# Tuning a nanobody against an Oenococcus oeni MmcQ/YjbR protein

The site on this MmcQ/YjbR family DNA-binding protein from Oenococcus oeni posed a problem of mixed chemistry. Aromatic and methionine side chains lay among acidic and basic ones, so a binder had to cover nonpolar surface while accommodating charges of both signs. All structures were modelled, and every statement about binding came from calculation rather than experiment.

Target sequence: MTNISLKSRIEHFQDFGNHLPHAKVYYREDWETLYFDLAGKMFGVMSLNAADNATVTLKGQPEANATLCEMYRDISAGYHMNKKHWIFIKLSTDELSDQEIEKMIENSYSLVFSNLSLSIRKSFAKVK

Starting nanobody: QVQLAESGGGLVQPGGSLRLSCSASGGNFYAMGSGWYRQAPGKQRELVASIINLDGIRTNYADSVKGRFTISRDNVEKRVYLEMNNLKPEDTAVYYCNAFYDGDDYWGQGTQVTVSS

Residues were numbered sequentially along each chain, not by an antibody scheme. Each variant was built on the best design so far, called the working design, and compared with it.

## The CDR2 loop and its neighbours

Against the target, L54R made for a worse predicted binder. The binder's L54 had packed against target T33 and V45, whereas the arginine variant could not be placed reliably. A long, charged side chain probably suited this small, uncharged patch poorly, and leucine was retained.

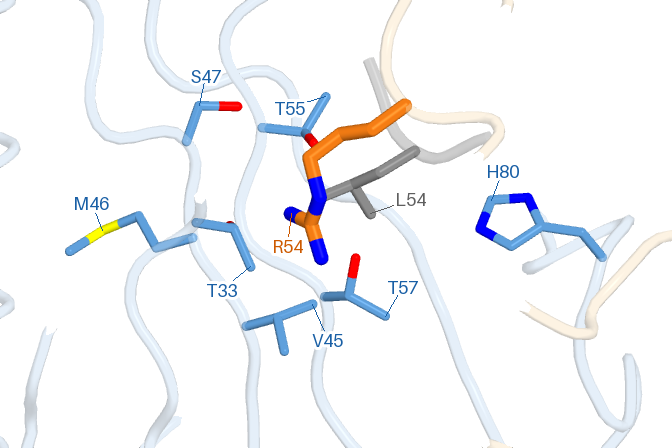
L54R overlaid on the earlier pose near target T33 and V45, with the old side chain gray, the new one orange and target residues blue. Here and below, any dashes link polar atoms that lie close in one sampled model; the text goes by what most predictions agree on, which may be fewer bonds.

For F29K+N53D, the calculation gave tighter binding, and the pair entered the working design. Binder position 29, in CDR1, had no stable contact before or after. In CDR2, N53 had only grazed target Y79 and H80, while D53 formed a salt bridge with target K83. The pose also shifted, bringing binder M32 onto target W86 and binder D55 from target S47 to T55 and F88. Neither mutation could be credited alone.

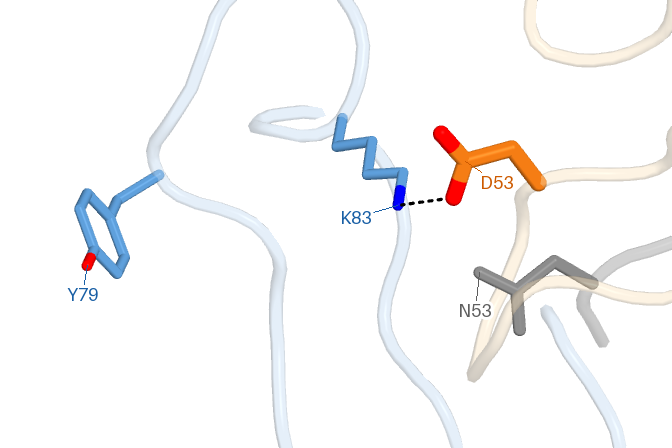
N53D with target Y79 and K83.

With D55I, predicted affinity fell sharply relative to the working design. The aspartate had hydrogen-bonded to target T55 and rested against F88, and its replacement left no dependable pose. Isoleucine has neither charge nor a hydrogen-bonding side chain, and either loss may have mattered.

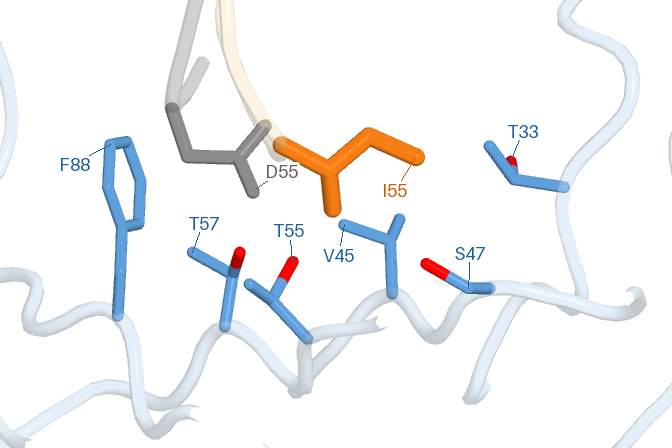
D55I near target T55 and F88.

G103L, in CDR3, left the design an essentially unchanged binder in the model and was not adopted. The glycine had made a backbone hydrogen bond with target M42; leucine instead packed against target M42 and W86. Binder M32 moved from target W86 to W31, and the salt bridge to target K83 disappeared, so gains and losses may have cancelled.

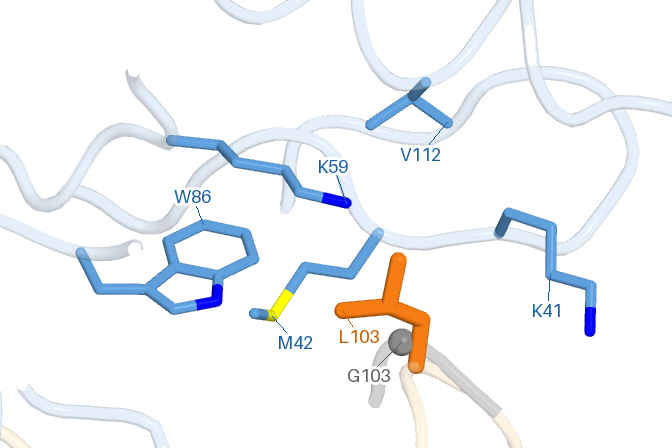
G103L with target M42 and W86.

Weaker binding was computed for D55N, and aspartate stayed. Asparagine still lay against target F88 but lost the hydrogen bond to T55, and the neighbouring binder residues D53 and L54 lost their bonds to target K83. Because the two side chains are nearly the same size, the result suggested that the carboxylate itself was useful.

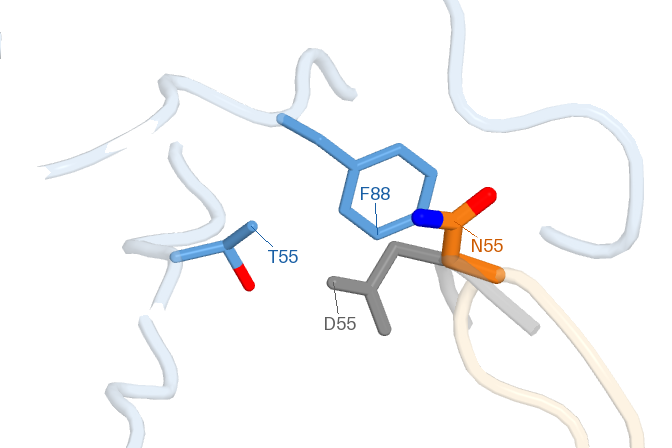
D55N with target T55 and F88.

Variant D53Y had lower predicted affinity than the working design and was dropped. It removed the acid that paired with target K83, and no reliable pose emerged. Either the lost charge or the bulk of the ring could have been responsible.

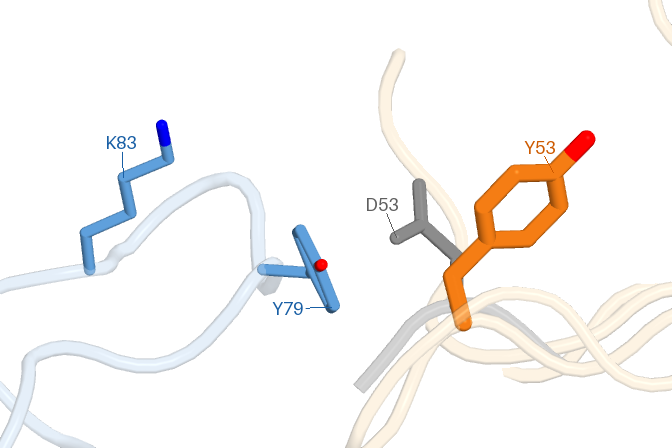
D53Y near target Y79 and K83.

## CDR3 and CDR1

D104S produced a better predicted binder and was carried forward. In CDR3, the aspartate's packing and salt bridge with target K41 gave way to a serine hydrogen bond. Elsewhere, binder M32 moved from target W86 to W31, binder L47 and S50 gained packing on target E29 and D30, and the salt bridge to target K83 was lost. The benefit may therefore have come from resettling of the interface more than from the serine's own bond.

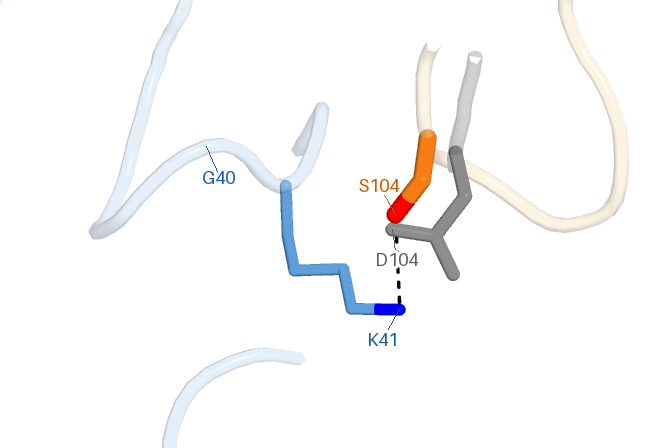
D104S with target G40 and K41.

Computed binding was about the same with K29R, so lysine remained. The CDR1 lysine had only brushed target M81, and arginine found no lasting partner. This was consistent with a conservative exchange at a peripheral position.

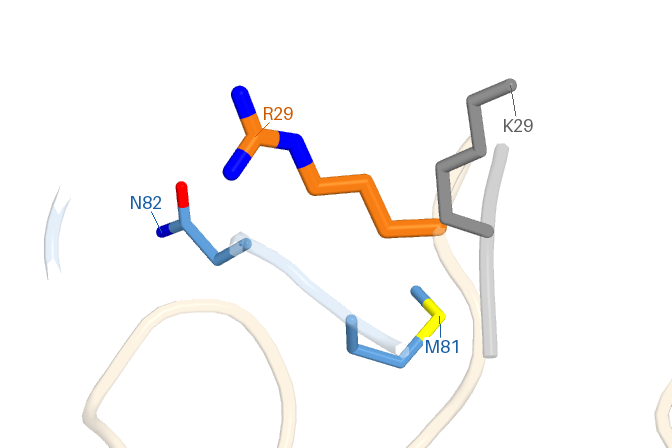
K29R near target M81 and N82.

## The face over target D30 and W31

In variant S50E+I52V+N98R, predicted affinity dropped steeply, and the set was discarded. In CDR2, S50 had packed on target D30 and hydrogen-bonded to its backbone, while I52 had packed on target W31. N98, in CDR3, had lain at the margin of target R28 and D30. The variant had no credible pose. Glutamate beside target D30, or arginine beside target R28, could have caused repulsion, but the effects were not separated.

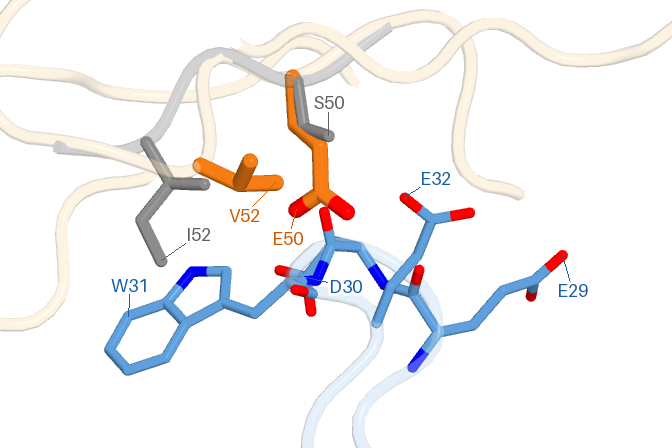
S50E and I52V overlaid on the earlier pose near target D30 and W31.

Y30F+S50A+F100V made for a predicted binder of similar strength and was not kept. Binder position 30 lost its packing on target M81, and alanine at 50 gave up the hydrogen bond and most contact with target D30. In CDR3, F100 had touched target W31, Y35 and M42, whereas valine reached only W31. New contacts, including a salt bridge from binder D102 to target K41, may have compensated.

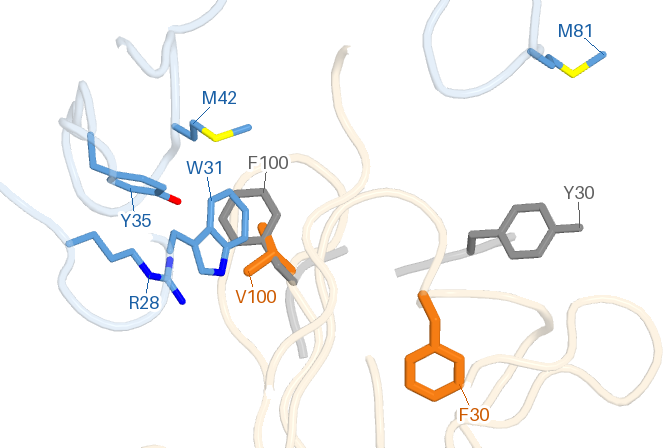
Y30F and F100V with target W31, Y35, M42 and M81.

For I52V alone, computed binding was practically unaltered, and isoleucine was retained. Valine still packed on target W31, although binder L54 lost contact with target V45. This tolerance pointed to S50E, N98R or the combination as the source of the earlier steep drop.

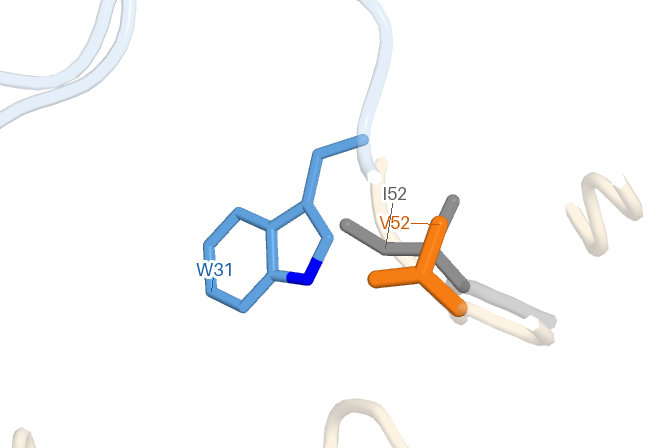
I52V with target W31.

Variant S50L increased predicted affinity and became the working design. Leucine gave up the serine's hydrogen bond to the backbone of target D30 but packed against both D30 and W31. Binder L54 also reached target W31, and the hydrogen bond from framework N60 moved from the backbone of target E29 to that of D30. Fuller nonpolar coverage of the tryptophan plausibly outweighed the lost bond.

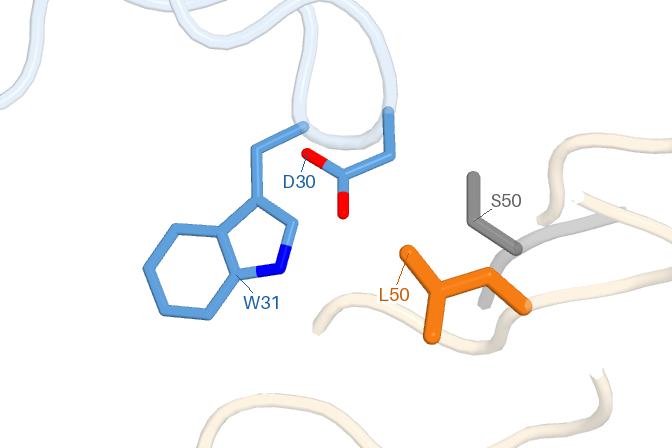
S50L with target D30 and W31.

## The CDR3 and CDR2 flanks

F100N yielded a better predicted binder and was adopted. Asparagine kept the contact with target W31 but lost those the phenylalanine had made with Y35 and M42. Binder D102 exchanged a backbone hydrogen bond with target K41 for a salt bridge to K59 and a hydrogen bond to W86, and binder D55 regained its bond to target T55. The smaller residue may have let CDR3 settle differently, although valine had brought no net gain in its earlier combination.

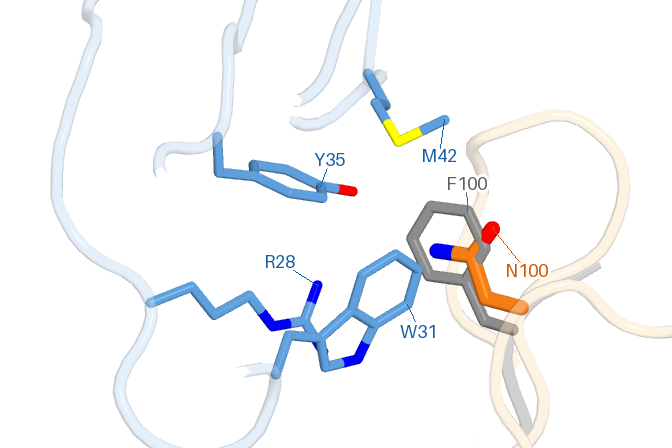
F100N with target W31, Y35 and M42.

Tighter binding was computed for D55E+S104D+D105E, and all three mutations were carried forward. Binder E55 stayed against target F88 without the hydrogen bond to T55. Restoring aspartate at 104 turned a marginal contact with target K41 into a salt bridge, and binder E105 preserved the salt bridge to target R28. Binder N60 also recovered its bond to the backbone of target E29. The renewed charge pair may have helped in this changed background, but no mutation was isolated.

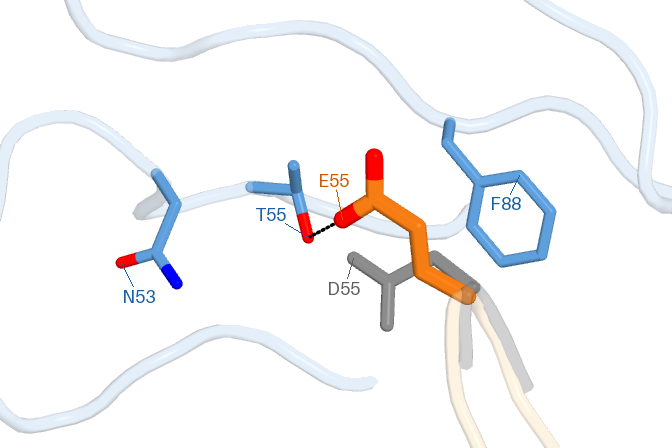
D55E with target N53, T55 and F88.

With E55F, predicted affinity fell far below that of the working design. Phenylalanine packed against target F88 just as glutamate had, so the contacts did not explain the loss. Like isoleucine and asparagine, however, it removed the negative charge at this position.

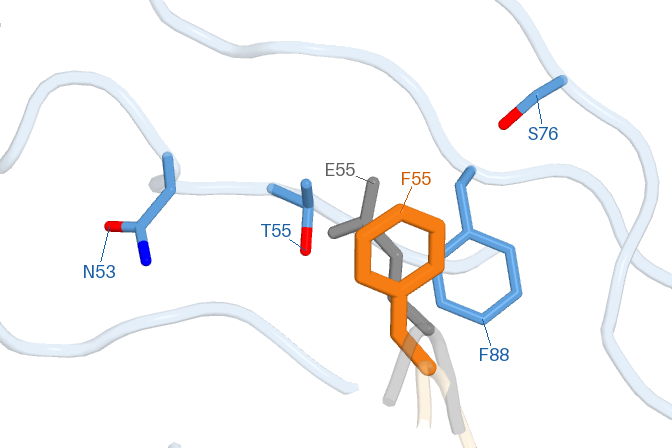
E55F with target T55 and F88.

## The complete interface

The best design overall carried F29K+S50L+N53D+D55E+F100N+D105E, with position 104 back at its original aspartate. It had a confidently modelled interface and was predicted to bind far better than the starting nanobody.

Final nanobody: QVQLAESGGGLVQPGGSLRLSCSASGGNKYAMGSGWYRQAPGKQRELVALIIDLEGIRTNYADSVKGRFTISRDNVEKRVYLEMNNLKPEDTAVYYCNANYDGDEYWGQGTQVTVSS

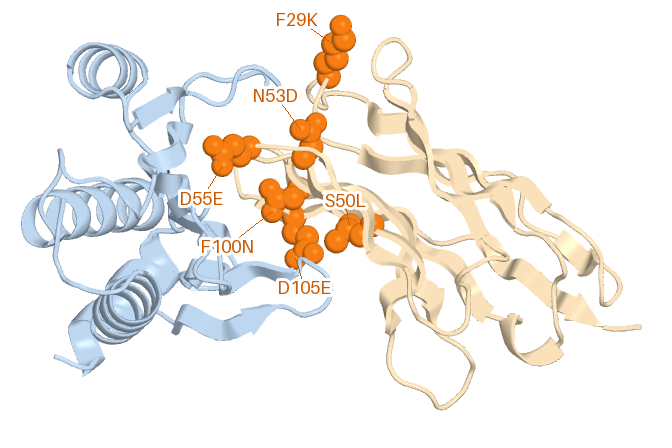
The final complex, with the target pale blue, the binder pale orange and side chains that differ from the start as orange spheres.

The predictions favored a nonpolar cluster around target W31, formed by leucine at binder position 50, isoleucine or valine at 52, and leucine at 54. At binder position 100, asparagine was preferred to phenylalanine. Around this core, binder Y37, R58 and N60 hydrogen-bonded to the target's E29 to E32 stretch, and binder M32 covered target M42 and W86.

In CDR3, the favored design set acids at 102, 104 and 105 against target K59, K41 and R28, although serine at 104 had done better in an earlier background. An acid was also preferred at binder position 55, beside target F88. The predictions argued against isoleucine, asparagine or phenylalanine there, and against arginine at 54, tyrosine at 53, and the combination containing glutamate at 50 and arginine at 98.